Client: The target is bacterial 50S ribosomal protein L15: MPLHRRLPKRGFTNIFKKYYEIVNVEQLSRCAGIDPVTPEVMKDKGLIKKVGAVKILGVGELKESLSVHAHKFSKSAQAKIEKSGGKAVNL

The starting nanobody, numbered sequentially rather than by an antibody scheme, is: QLQLVESGGGLVQAGGSLRLSCTASGSTDIMGWFRQGPGKEREFVAYIIVNLGSTYYADSVKGRFTISRDNAKNTLYLQMNSLKSEDTAVYYCAALSITDDYPESVWGKGTRVTVSS

Here is the predicted structure of the unmutated complex.
């Protein structure tokens, strides 16, 4: 199917991956000791492939206190980051 | 659960303009518009990436339609200019919200647009 013919047909699930990178809170432990944890840091640590719109989801646990900068956080991600003494900072 | 409510549809003369609105009850990652004309399959119109503001349009509406969003009101707009009879359709707001568990893909009930010659 030619690239210019890849319009969404039923919704936007297939388009999401083009624009967003997902990081789960459990993956953020790789960024321990870094302040702030930005999309660039996440890329350097291998959590995302490109610097784009980053959404943090609440899968797993996080023990480290981190200042996490991302475009969006699920409610559970924000809660877990704050519970560990960190901050969820929207870009 | 995420809900979408469209408004702004109506009867308009060819060459005229109309603005559709869609208010979301919760957080969204992608929002956009689809439409279904009489006897036709539902087709894509436009989308916006909420956190980036990036937009994309179907070729048939480029230059005539503008998608935008008011983040404070959690409301999506479709400004439709230079309307043609082939734009006659029910217009549906659609959204995607990625959650911890699964994607939440939601449609509105639609708003009817009729373009008369």
């Amino acid at each position: 199917m030619p690239l210019h013919r890849r319009l969404p047909k039923r919704g936007f699930t297939n388009i999401f991956k083009k624009y967003y990178e997902i990081v789960n809170v459990e993956q953020l432990s790789r960024c321990a000791g870094i302040d702030p944890v930005t999309p660039e840091v996440m890329k350097d640590k291998g959590l995302i492939k490109k610097v784009g719109a980053v959404k943090i989801l609440g899968v797993g646990e996080l023990k480290e206190s981190l200042s996490v900068h991302a475009h969006k956080f699920s409610k559970s991600a924000q809660a877990k980051i704050e519970k560990s003494g960190g901050k969820a900072v929207n870009l | 659960q995420l809900q979408l409510v469209e408004s702004g549809g109506g009867l308009v003369q060819a060459g005229g303009s109309l603005r559709l609105s869609c208010t979301a009850s919760g957080s969204t990652d992608i929002m956009g518009w689809f439409r279904q004309g009489p006897g036709k399959e539902r087709e894509f119109v436009a989308y916006i990436i909420v956190n980036l503001g990036s937009t994309y349009y179907a070729d048939s509406v480029k230059g005539r339609f503008t998608i935008s969003r008011d983040n404070a009101k959690n409301t999506l707009y479709l400004q439709m200019n230079s309307l043609k009879s082939e734009d006659t359709a029910v217009y549906y707001c659609a959204a995607l919200s990625i959650t911890d568990d699964y994607p939440e893909s939601v449609w509105g009930k639609g708003t009817r647009v009729t373009v008369s010659s």

Consultant: Every structure and binding effect we discuss is a computational prediction, not a measurement.

Client: Is the nanobody a worse binder after N51D?

Consultant: No, it is predicted to bind far better. The asparagine hydrogen-bonds to the target's Y20, K72 and H71 backbone. Aspartate gives up the H71 bond but forms a salt bridge with K72 and adds a backbone hydrogen bond to Y20. Either gain could contribute. This variant becomes the running best.

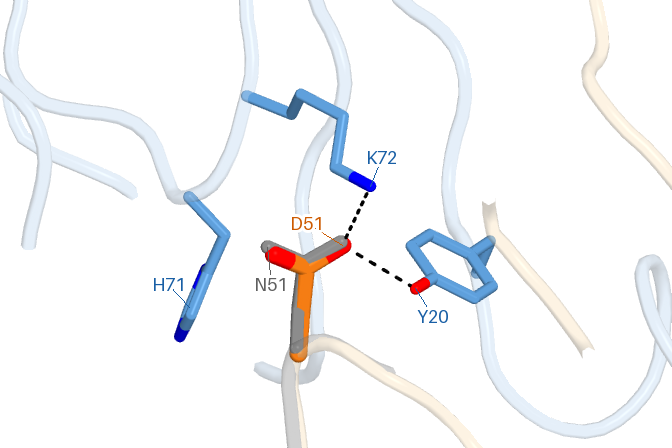
N51D beside target Y20, H71 and K72, with the old side chain gray, the new one orange and target residues blue. Here and below, any dashes link polar atoms that lie close in one sampled model; the text follows the consensus of the predictions, so the two can differ.

Client: Would I98R make the binder better?

Consultant: Probably not; it looks far worse. Isoleucine rests against target F16. Arginine loses that contact and brings its positive charge near target K72, which may repel it. The pose shifts, and binder T28 and D29 lose their backbone hydrogen bonds to the target.

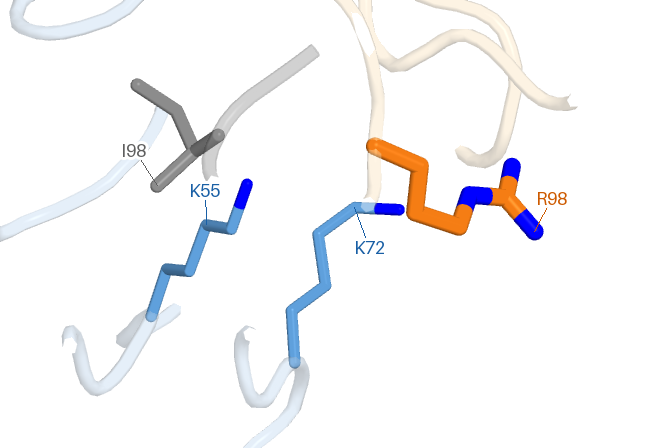
I98R near target K55 and K72, with the old binder laid onto the new pose.

Client: Good or bad for binding: D101Y?

Consultant: Good, by prediction. The aspartate has no stable partner, whereas tyrosine reaches target V59. Covering that nonpolar side chain plausibly outweighs the loss of contact between binder Y47 and target Y19. The running best is now N51D+D101Y.

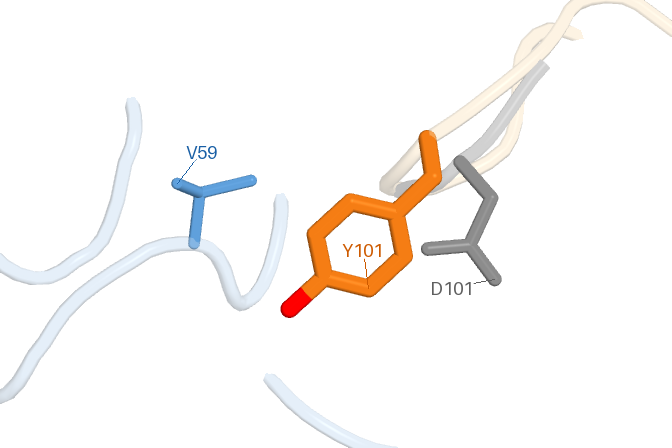
D101Y beside target V59.

Client: On that background, does I98R sacrifice binding strength?

Consultant: Yes, predicted strength drops sharply. Isoleucine's contact with target F16 and its backbone hydrogen bond to target K55 both disappear, and the binder sits differently. Arginine lies near the target's K55 and K72, again suggesting repulsion in this loop as it stands. The replacement is dropped.

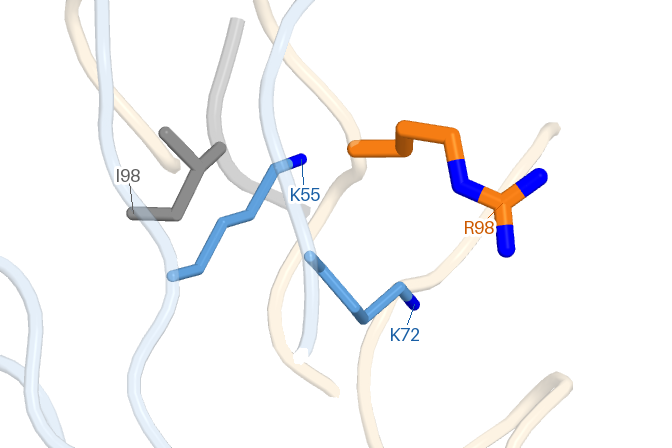
I98R near target K55 and K72, with the old binder superimposed on the new pose.

Client: Does I98R+T99D+P103F strengthen the binder's hold?

Consultant: Yes, modelled binding is stronger. Proline has no lasting contact, but phenylalanine lies against the target's T13, F16 and K17. Arginine now keeps isoleucine's contacts and also reaches target I22 and L57, while binder position 99 only grazes the target before and after. The new ring may anchor the loop, and aspartate may offset arginine's charge, but neither is isolated here. All three join the running best.

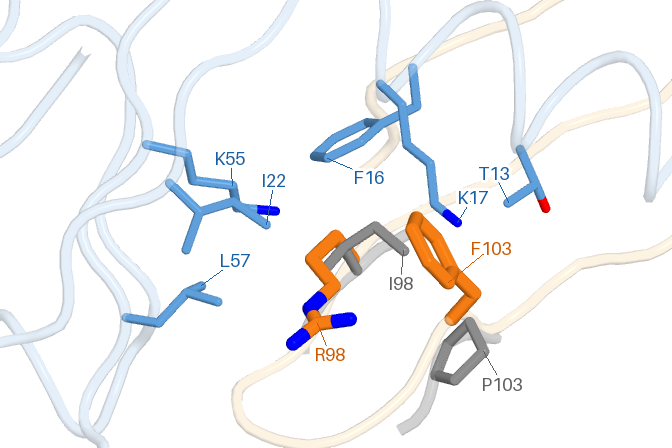
I98R and P103F among target T13, F16, K17, I22, K55 and L57.

Client: What happens to binding in the T28Q+R98W+D99I variant?

Consultant: It likely goes down a long way. Glutamine keeps the backbone hydrogen bond to target K72, tryptophan touches the same residues as arginine, and isoleucine loses only glancing contacts. Elsewhere, binder D51 loses its backbone bond to target Y20 and binder Y56 leaves target Y19, though other contacts form. That doesn't clearly explain so large a fall, and none of the three is kept.

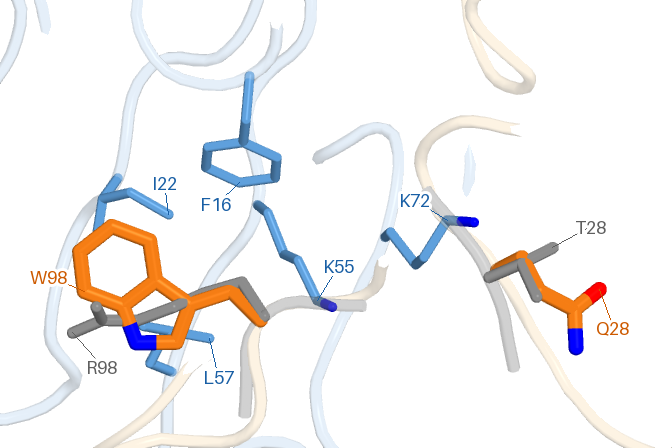
R98W and T28Q with target F16, I22, K55, L57 and K72.

Client: Is the binder worse after S27D than the running best?

Consultant: Yes, it is expected to bind far worse. Serine just brushes target K72. An aspartate might seem suited to that lysine, but it finds no stable partner and the binder adopts another pose. The local contacts don't say why.

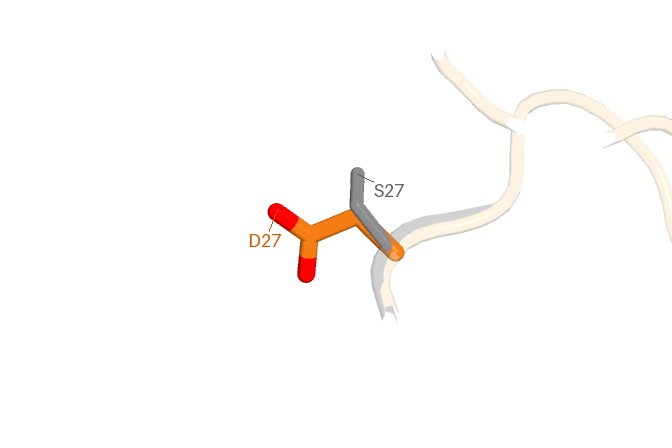
S27D, with the old binder laid onto the new pose and no target residue close enough to draw.

Client: Would D29N+I30E+R98I improve the binder?

Consultant: Probably not; it looks far worse, and no reliable pose emerges. D29N removes the charge that pairs with target K55 and K72. I30E puts a charge where isoleucine meets the target's nonpolar F12, I15 and F16. R98I removes the arginine lying along target I22 and L57. The first two look chemically costly, but the effects can't be separated.

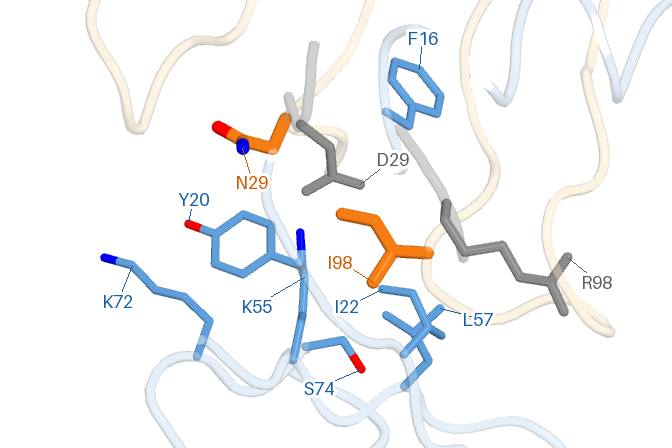
R98I and D29N with target F16, Y20, I22, K55, L57, K72 and S74.

Client: Is D51G good or bad for binding?

Consultant: Neither, in the prediction, so the binder keeps D51. Glycine loses the salt bridge to target K72 and the other side-chain contacts, yet retains the backbone hydrogen bond to target Y20. That bond, which the original asparagine lacks, may matter more than the charge. A new hydrogen bond from binder S27 to target K72 may also compensate.

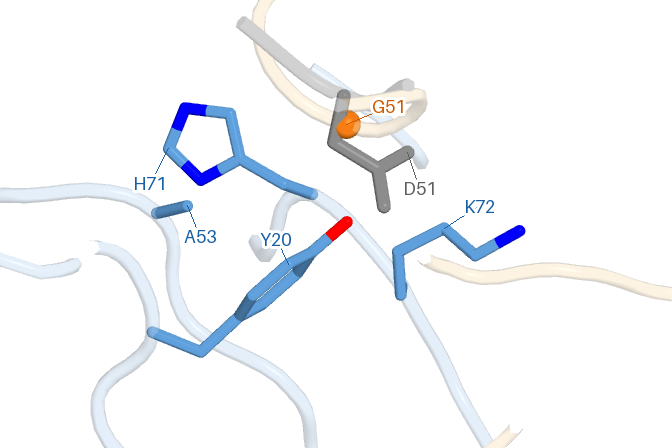
D51G beside target Y20, A53, H71 and K72.

Client: Does D29S+Y47G+L96Y sacrifice binding strength?

Consultant: Yes, a great deal of predicted strength is lost, and the binder can't be placed with confidence. Serine cannot reproduce aspartate's salt bridges to target K55 and K72. Glycine removes the ring covering target F12 and I15, and tyrosine may crowd the spot where leucine fits against target F12, T13 and F16. Any of these could be responsible.

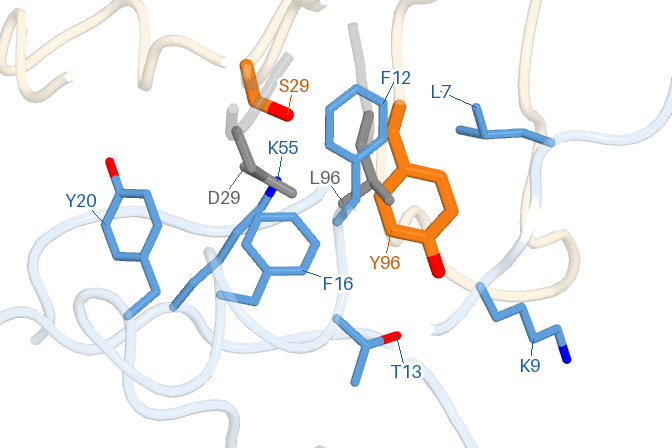
L96Y and D29S with target L7, K9, F12, T13, F16, Y20 and K55.

Client: Does G32I+Y56N+D100T tighten the hold on the target?

Consultant: No, computed binding gets weaker. Isoleucine meets target F12 more fully than glycine does, but binder I30 loses its own contact there. Asparagine gives up tyrosine's hydrogen bond and packing with target Y19. Threonine loses aspartate's hydrogen bonds to the target's S74, S76 and G58 backbone. Together, the losses seem to outweigh the gains.

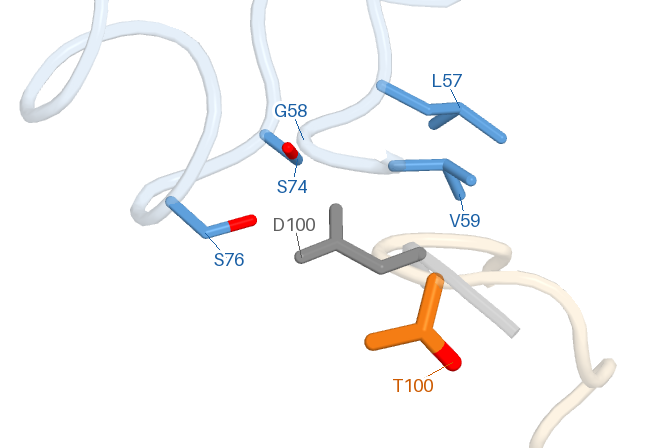
D100T near target L57, G58, V59, S74 and S76.

Client: What happens to binding with S105E?

Consultant: It likely stays put. Serine and glutamate both lie against target K9, and no salt bridge appears, so the added charge seems to bring little. The running best keeps serine.

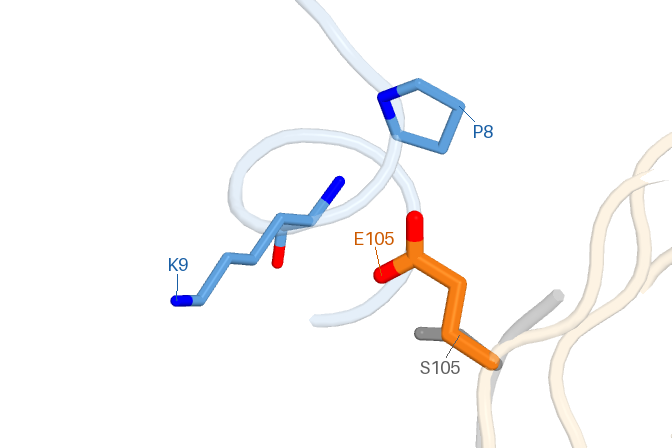
S105E beside target P8 and K9.

Client: Does M31D leave the binder worse than the running best?

Consultant: No, it is predicted to bind about the same. Methionine and aspartate each only skim target F12, which suggests this side chain contributes little to the interface. Methionine stays.

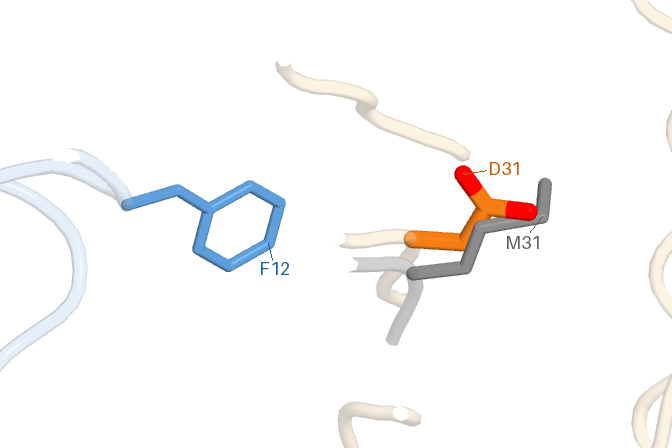
M31D near target F12.

Client: Would V50D make a better binder?

Consultant: Probably not; it looks much worse. Valine makes only marginal contact with target Y20 and K72, and aspartate forms no salt bridge with that lysine. The pose moves, costing binder T28 and D29 their backbone hydrogen bonds to the target. Valine may support the binder's own loop structure in a way a charged residue cannot.

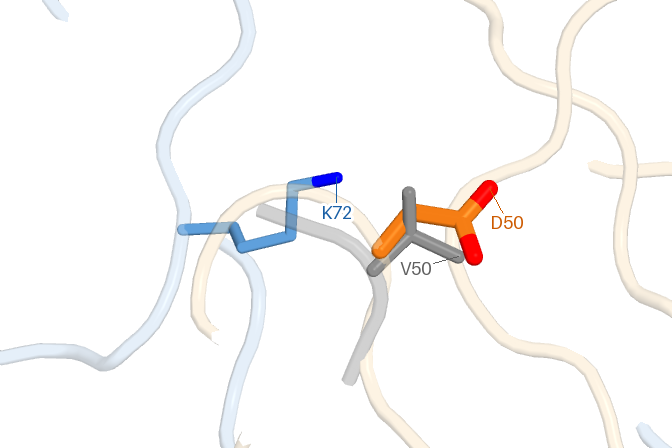
V50D near target K72, with the old binder laid onto the new pose.

Client: Good or bad for binding: Y56F?

Consultant: Neither, as modelled. Phenylalanine loses tyrosine's hydrogen bond to target Y19 but still rests against it, so the hydroxyl appears dispensable. The running best is unchanged.

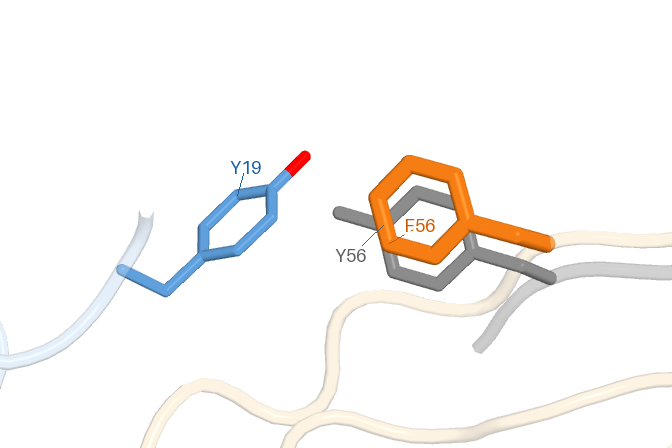
Y56F beside target Y19.

Client: Does S105W cost binding strength?

Consultant: Yes, the predicted cost is large, and there is no dependable pose. Serine sits against target K9. Since flexible glutamate is tolerated there, the likely problem is fitting tryptophan's broad, rigid ring beside this stretch of the target.

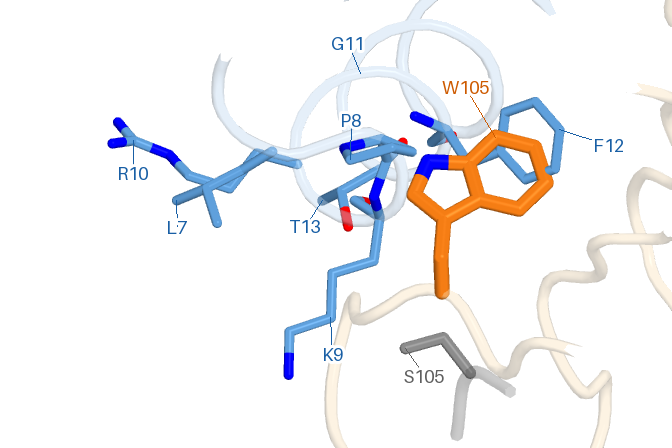
S105W laid onto the earlier design's pose, beside target residues L7 through T13.

Client: Does F103N strengthen how the binder holds on?

Consultant: No, binding is expected to be far weaker, with no trustworthy pose. Phenylalanine covers the target's T13, F16 and K17, and small, polar asparagine is presumably a poor substitute on that surface. This single replacement suggests the ring is an important part of the earlier gain from I98R+T99D+P103F.

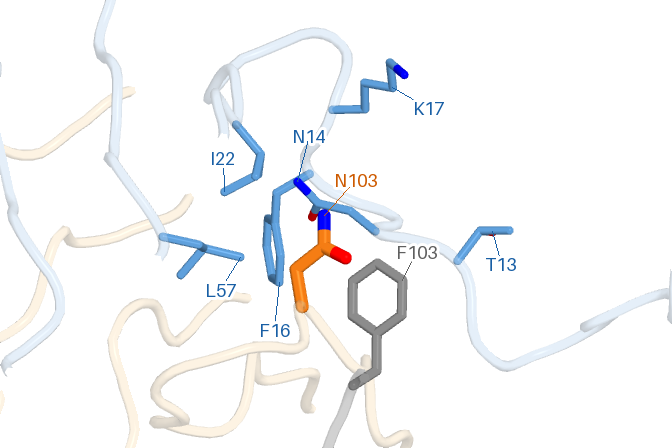
F103N with target T13, N14, F16, K17, I22 and L57.

Client: Which design is best overall?

Consultant: The one carrying N51D+I98R+T99D+D101Y+P103F. It is predicted to bind far better than the start, with a confidently modelled interface. Its sequence is: QLQLVESGGGLVQAGGSLRLSCTASGSTDIMGWFRQGPGKEREFVAYIIVDLGSTYYADSVKGRFTISRDNAKNTLYLQMNSLKSEDTAVYYCAALSRDDYYFESVWGKGTRVTVSS

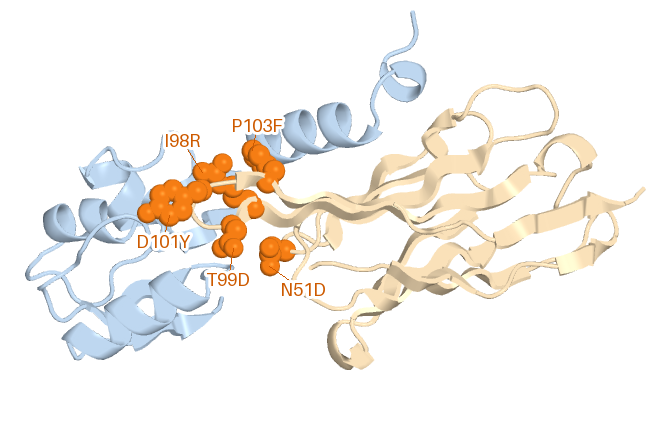
The whole final complex, with the target pale blue, the binder pale orange and side chains that differ from the start as orange spheres.

Client: What does this target want from a binder?

Consultant: The predictions favor nonpolar cover for the target's helical stretch around F12, I15 and F16, supplied by the binder's I30, F34, Y47, L96 and F103. The evidence is most direct for the ring at 103. They also favor tyrosine at binder position 101 against target V59, while either tyrosine or phenylalanine serves at 56 against target Y19.

Around that surface, the favored design pairs binder D29 with target K55 and K72, and binder D100 with target G58, S74 and S76, though both aspartates are only ever replaced alongside other residues. At binder position 51, aspartate and glycine both work, perhaps through their shared backbone bond to target Y20. Arginine at 98 is favored only in the company of T99D+P103F.

On the binder, the predictions argue against aspartate at 27 or 50, tryptophan at 105 and a small polar residue at 103. A nearby target lysine is not reason enough to add a negative charge: the favored replacements add contacts while preserving the pose.